# Editing an antibody Fv against a ureidoglycine aminohydrolase cupin

Target, an (S)-ureidoglycine aminohydrolase cupin domain-containing protein from Hyphomicrobiales: MKSPTTKPRQKDIMTMQSDRSFQTDRIQRDRVTPDAQRKIASWTKWEANATEPFEIHYDRAVSFCVMEGRAKIAFTDGTSLDVQKDDFVTIKPDIKGVWTVIEPITNLYMYHDTGAPA

Starting Fv: VH: QVQLVQSGAEVKKPGSSVKVSCKASGYAYPFSTSHWVRQAPGQGLEWIGWIFFPSDTTEYNEKFKGKATITADESTNTAYMELSSLRSEDTAVYYCARRELLEQEFYWGQGTLVTVSS VL: DIQMTQSPSTLSASVGDRVTITCRSSQSLSFKFIPRSFEWYQQKPGKAPKLLIYKTDYRESGVPARFSGSGSGTEFTLTISSLQPDDFATYYCFQSFVYPRTFGQGTKVEVK

Backbone model:
């Protein structure tokens, strides 16, 4: 005799808060993987206190991992993103993001083109 | 050039509330913050808080949490500040200031005198 | 809260004088990314404040070259190289390094 099947209930949607995956045409957020953890150790550090909103123009692709802190990012394509510890984010070029740092943040980041300024 | 026009002076009794408006005339860049600052008679300037128009994200000086409520209506380019439970110490000129995230654009309203007396 | 203490509180000066106003913070304003950082404002009676200097030493558009800012850590200065009649006003420093954002108590520059 097999166990009865259980259909998912809408009430359980609240437990999905631990799923940090998010993707649009230009923006991807995932939980940092063990392989990425090793790679980002050599990336450039960026630190900020809690801030008012400020704008960044992304004319190159960038990836970053949040090591501590929390921020919100509003992109000019209408996308909104929260970032927190262990989020790994990649942003494709030709978009602007408006950052608000909510809790003092430390990111490790790398821009993904090799066209260093001459 | 954008001008910020604030609502007129108010005379209020202790225990009442007041809502000050701050409207941008002409075109106003939507990626903007509105700040509120007060100045008691003969005193210096005191920062109250800000609101970011696209997301309604706010930040307050802890001193004014529970006293001031900052809101915005992006469709009318208007910021509001409501002061509750007014006391005579709340007598001041209240200024709004709008910073467009293009750092060259920072506008101040003319100020609104709120007088609290029995 | 970071206290911003200006000195002097009042300054008597004549047209043509070099004027220096100092603002000291109760904590070092150490560098992390800060969009506005440290600012100076001018205010005349009955008028809204006017931004003069942002990011410590950048002049706002339309501000005369006689105004300059400098500083780091706990000490910041506003200098007016040759005081003009339009410069008699009250000056405020402002920090946005940490919350709450705070102004100095003001420095009134008045006719000697």

The site comprised the target's strand-and-loop segment from Trp46 to Glu55 and nearby strand residues, including Val98 and Thr100. Binder residues are prefixed H: (heavy) or L: (light), target residues are unprefixed, and numbering is sequential along each chain. All structures and binding effects here were computed, not measured. Each mutant was compared with the template, the best design up to that point.

## Phenylalanine in place of H:Leu101, asparagine in place of H:Phe106

In CDR-H3, H:Leu101 packed against Pro53, Phe54 and Val98, while H:Phe106 had no stable target contact. There was reason to expect much weaker binding from these edits. No reliable pose emerged. The larger ring may have crowded the interface, or asparagine may have unsettled the loop.

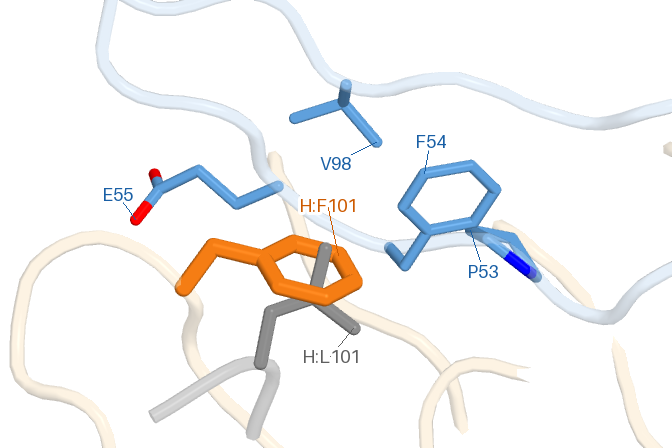
Phenylalanine in place of H:Leu101 near Pro53, Phe54, Glu55 and Val98, with the old side chain gray, the new orange and target residues blue. Only one of the repeated predictions is pictured each time, with dashes for its possible hydrogen bonds; some don't hold up in repeat predictions, and the text doesn't count them.

## Leucine in place of H:Trp50, lysine in place of L:Arg101

H:Trp50 lay against Glu52, Pro53 and Thr100. L:Arg101 formed a salt bridge with Glu52 and a hydrogen bond to the Ala50 backbone. This mutant performed far worse than the template in the predictions. Its pose was uncertain, possibly because leucine covers less surface and lysine offers fewer hydrogen-bonding geometries.

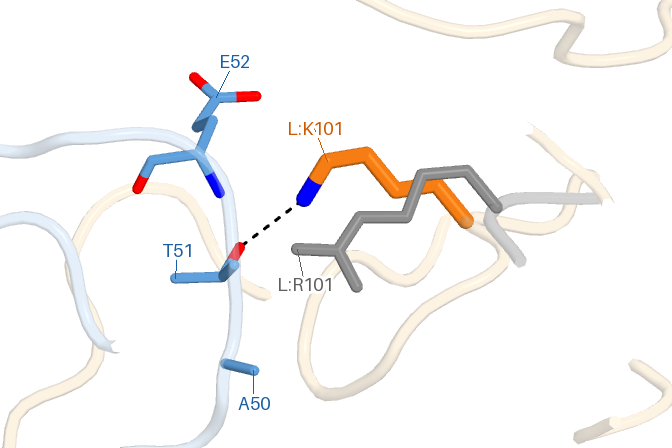
Lysine in place of L:Arg101, with Ala50, Thr51 and Glu52.

## Leucine in place of L:Phe33, threonine in place of L:Phe97

L:Phe33 packed against Trp46, Ala48 and Phe54 and made a backbone hydrogen bond with Glu47. The L:Phe97 backbone bonded to Asn49. Incorporating both edits was predicted to reduce affinity sharply. The complex could not be modelled convincingly. Either ring might have held its loop in position for backbone bonding.

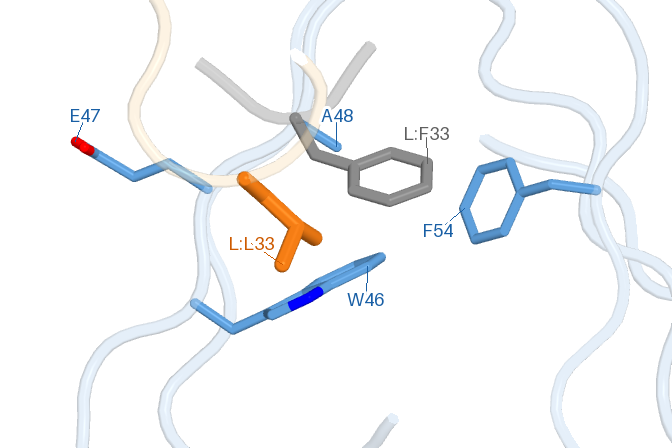
Leucine in place of L:Phe33, with Trp46, Glu47, Ala48 and Phe54.

## Tyrosine in place of H:Phe52

This CDR-H2 ring rested on Pro53 and Val98. Predicted affinity improved, and the mutant became the template. Tyrosine kept the same partners. Elsewhere, L:Lys32 and the L:Phe33 backbone reached Asn49 and H:Leu101 reached Glu55, while H:Phe31 left Val98 and L:Tyr99 lost its bond to Thr51. The hydroxyl had no evident partner to explain the gain.

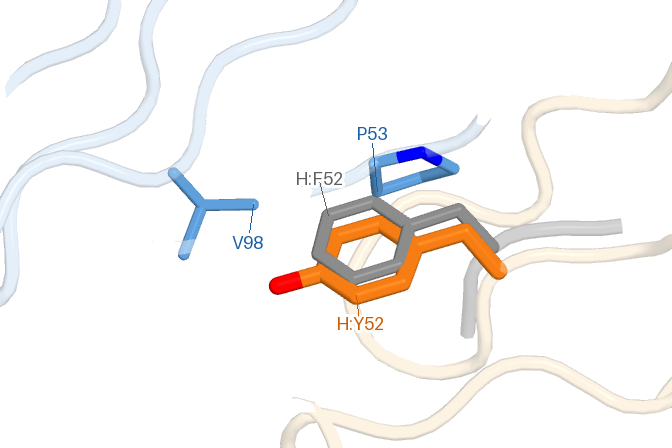
Tyrosine in place of H:Phe52, with Pro53 and Val98.

## Phenylalanine in place of H:Leu102, tyrosine in place of L:Phe33

H:Leu102 only grazed Glu55 and Lys96, while L:Phe33 lay against Trp46, Ala48 and Phe54. With both edits applied, predicted binding went up, and both were retained. In a shifted pose, H:Phe102 packed against Glu55, Thr76, Lys96 and Val98, and its backbone bonded to Glu55. H:Gln104 replaced H:Tyr29 as a hydrogen-bond partner of Glu55. L:Tyr33 kept its packing but lost the Asn49 bond. Broader CDR-H3 coverage plausibly helped, although neither edit was tested alone.

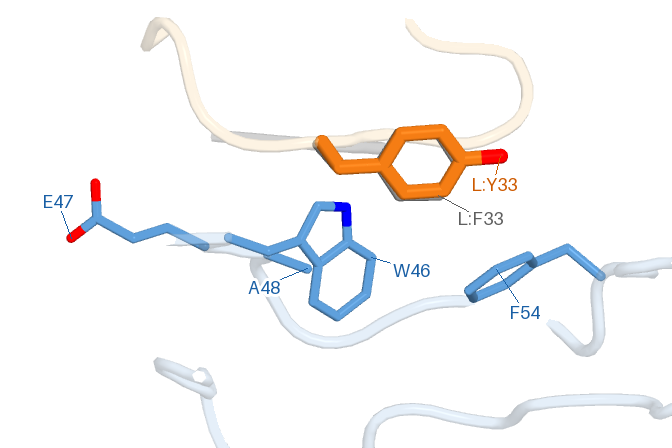
Tyrosine in place of L:Phe33, with Trp46, Glu47, Ala48 and Phe54.

## Serine in place of H:Tyr29, tryptophan in place of L:Tyr33

H:Tyr29 no longer engaged the target, whereas L:Tyr33 covered Trp46, Ala48 and Phe54. Stronger binding was expected of this mutant, which became the template. H:Ser29 also made no lasting contact. L:Trp33 kept the packing and restored the backbone bond to Asn49, though H:Phe102 lost its bond to Glu55. The broad indole may have suited this largely aromatic patch.

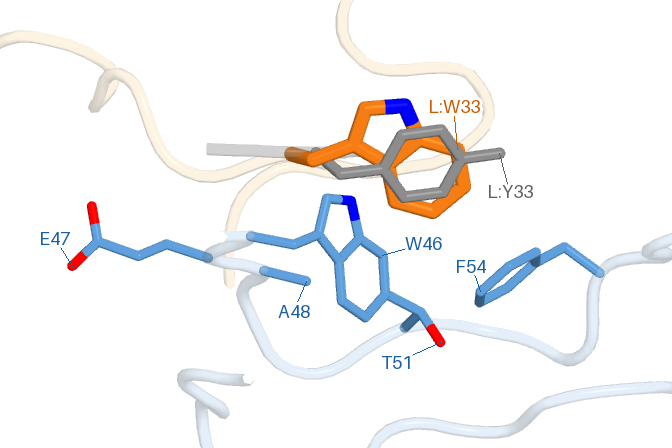
Tryptophan in place of L:Tyr33, with Trp46, Glu47, Ala48, Thr51 and Phe54.

## Valine in place of L:Pro35, leucine in place of L:Tyr99

L:Pro35 packed against Thr51, Glu52 and Phe54. L:Tyr99 touched Ala50 and again bonded to the Thr51 backbone. The mutant's modelled performance fell far below the template's. The pose moved, leaving valine skimming Glu55 and leucine skimming Ala50. Proline's rigidity may have shaped CDR-L1 to fit this surface, but the two losses were not separated.

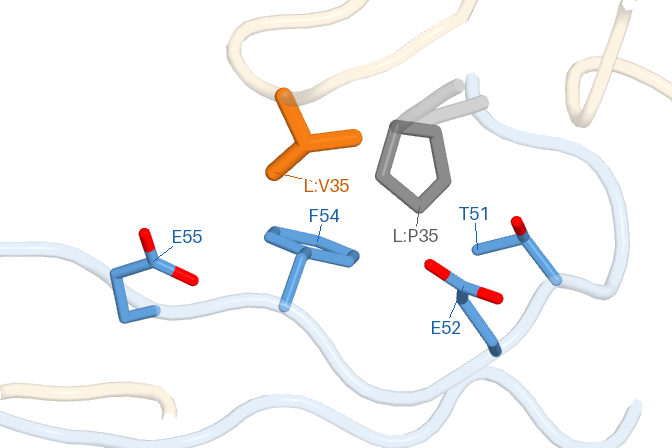
Valine in place of L:Pro35, with Thr51, Glu52, Phe54 and Glu55.

## Phenylalanine in place of H:Tyr52, valine in place of H:Thr57

H:Tyr52 sat on Pro53 and Val98, and H:Thr57 brushed Lys72. Incorporating these edits boosted predicted affinity, and both were carried forward. The restored H:Phe52 additionally reached Ala74, H:Val57 lightly touched Lys72 and Ile102, and H:Phe31 gained Ala74, Phe75 and Val98. Closer nonpolar packing may have contributed. Since tyrosine had earlier been favored, the preference at H:52 seemed to depend on its surroundings.

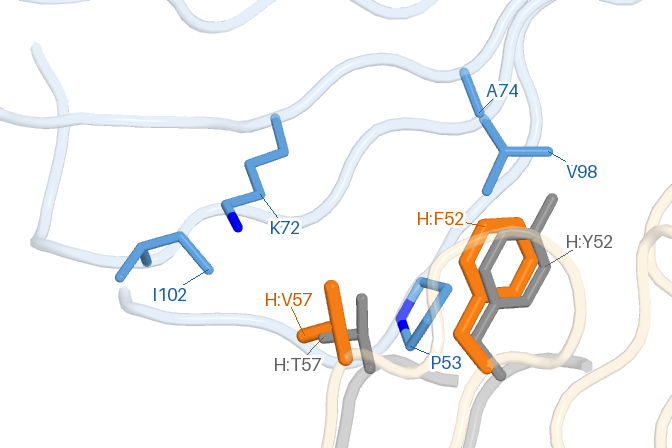
Phenylalanine in place of H:Tyr52 and valine in place of H:Thr57, with Pro53, Lys72, Ala74, Val98 and Ile102.

## Asparagine in place of both L:Phe31 and L:Trp33

L:Phe31 had no persistent contact, while L:Trp33 covered Trp46, Ala48 and Phe54. Predicted affinity declined from the template's. L:Asn31 grazed Asn49. L:Asn33 touched Trp46 and bonded to the Glu47 backbone but lost Ala48, Phe54 and Asn49. A small polar group probably could not replace the ring's packing.

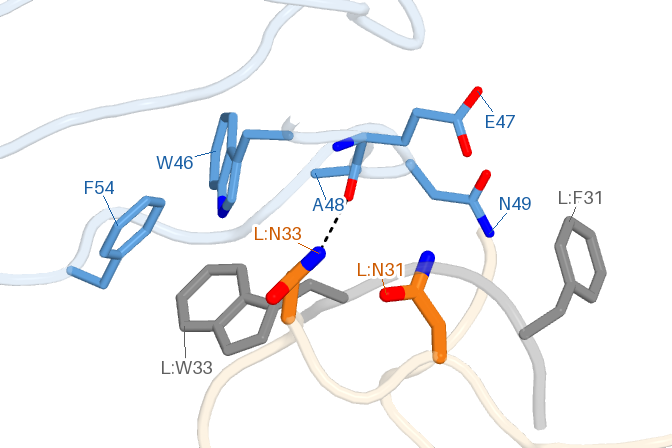
Asparagine in place of L:Trp33 and L:Phe31, with Trp46, Glu47, Ala48, Asn49 and Phe54.

## Lysine in place of both H:Arg99 and L:Tyr99

H:Arg99 did not engage the target, and L:Tyr99 contacted Ala50 and the Thr51 backbone. With these edits, computed binding stayed about flat, and the template stood. H:Lys99 remained unengaged and L:Lys99 only brushed Ala50. Backbone bonds to Asn49 disappeared, perhaps offset by a new hydrogen bond from L:Ser96 to Glu52. The tyrosine thus appeared dispensable, pointing toward L:Pro35 in the earlier paired loss.

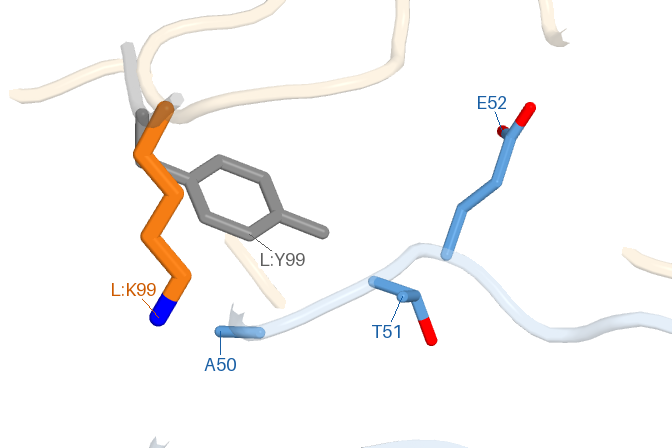
Lysine in place of L:Tyr99, with Ala50, Thr51 and Glu52.

## Phenylalanine in place of H:Thr33, aspartate in place of H:Arg99

H:Thr33 packed against Pro53, and H:Arg99 had no stable target partner. The pair was expected to make binding much weaker. No dependable pose was found. The ring may have crowded Pro53, or the charge reversal may have been unfavorable near Glu52 and Glu55.

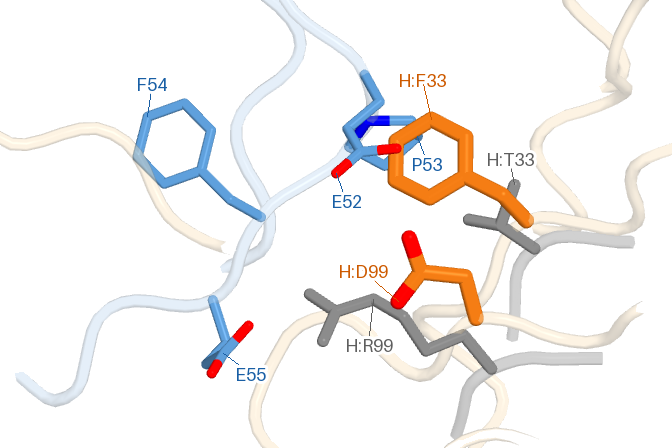
Phenylalanine in place of H:Thr33 and aspartate in place of H:Arg99, overlaid on the template's pose with Glu52, Pro53, Phe54 and Glu55.

## Tryptophan in place of H:Phe52, lysine in place of L:Arg36

H:Phe52 contacted Pro53, Ala74 and Val98. L:Arg36, initially salt-bridged to Glu52, now only grazed it. This mutant was predicted to perform far worse than the template. Its placement was unresolved. Indole may have been too bulky here, though the lysine could also have contributed.

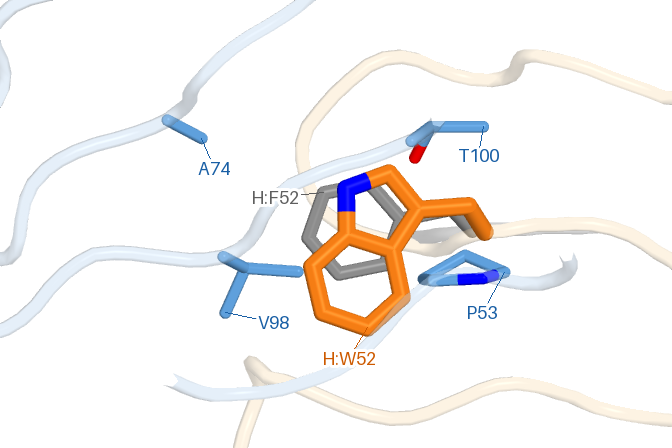
Tryptophan in place of H:Phe52, overlaid on the template's pose with Pro53, Ala74, Val98 and Thr100.

## Asparagine in place of H:Phe52, proline in place of L:Arg101

H:Phe52 spanned Pro53, Ala74 and Val98, and L:Arg101 paired with Glu52. Incorporating both edits reduced predicted affinity. H:Asn52 retained only Pro53, and L:Pro101 made no lasting contact. H:His35 gained a hydrogen bond to Glu52, apparently too little to offset the lost packing and salt bridge.

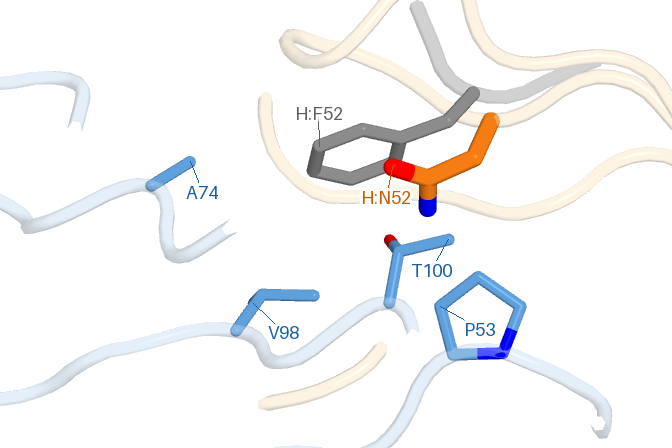
Asparagine in place of H:Phe52, with Pro53, Ala74, Val98 and Thr100.

## Tyrosine in place of H:Phe31

This CDR-H1 ring lay against Ala74, Phe75, Thr76 and Val98. Predicted affinity showed no real departure from the template, which was kept. Tyrosine gained a hydrogen bond to the Phe75 backbone but lost Ala74, possibly an even trade.

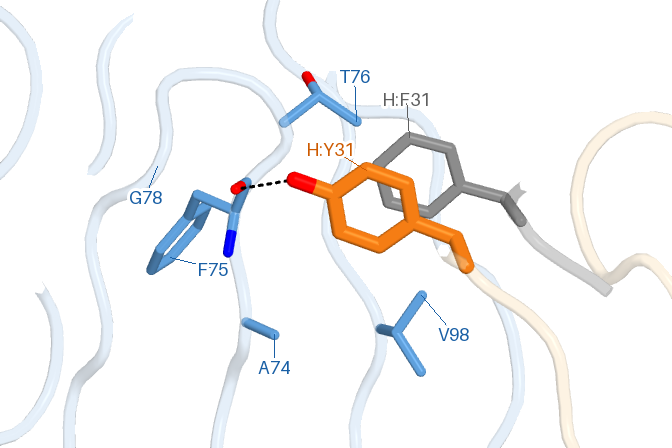
Tyrosine in place of H:Phe31, with Ala74, Phe75, Thr76, Gly78 and Val98.

## Final design and the target's preferences

The best design carried H:Ser29, H:Val57, H:Phe102 and L:Trp33. It had a confidently modelled interface and far better predicted binding than the start.

Final Fv: VH: QVQLVQSGAEVKKPGSSVKVSCKASGYASPFSTSHWVRQAPGQGLEWIGWIFFPSDVTEYNEKFKGKATITADESTNTAYMELSSLRSEDTAVYYCARRELFEQEFYWGQGTLVTVSS VL: DIQMTQSPSTLSASVGDRVTITCRSSQSLSFKWIPRSFEWYQQKPGKAPKLLIYKTDYRESGVPARFSGSGSGTEFTLTISSLQPDDFATYYCFQSFVYPRTFGQGTKVEVK

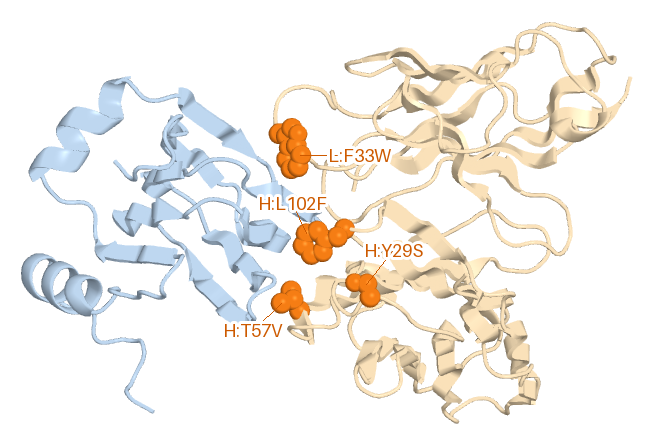
The final complex, with the target pale blue, the binder pale orange and side chains differing from the start as orange spheres.

The predictions favored aromatic coverage of two patches. One, formed by Trp46, Ala48 and Phe54, suited tryptophan at L:33, with backbone bonds to Glu47 and Asn49. The other, around Pro53 and Val98, suited single rings at H:31, H:52 and H:102, alongside H:Trp50, H:Leu101 and the small H:Thr33. L:Pro35 fitted against Thr51 and Phe54, while L:Arg101 and H:Gln104 supplied polar partners for Glu52 and Glu55.

The predictions disfavored nonaromatic residues at L:33, H:50 or H:52, extra bulk at H:33 or H:101, tryptophan at H:52, acidity at H:99, and loss of L:Pro35 or L:Arg101. These cautions all came from paired edits, so each remained an inference.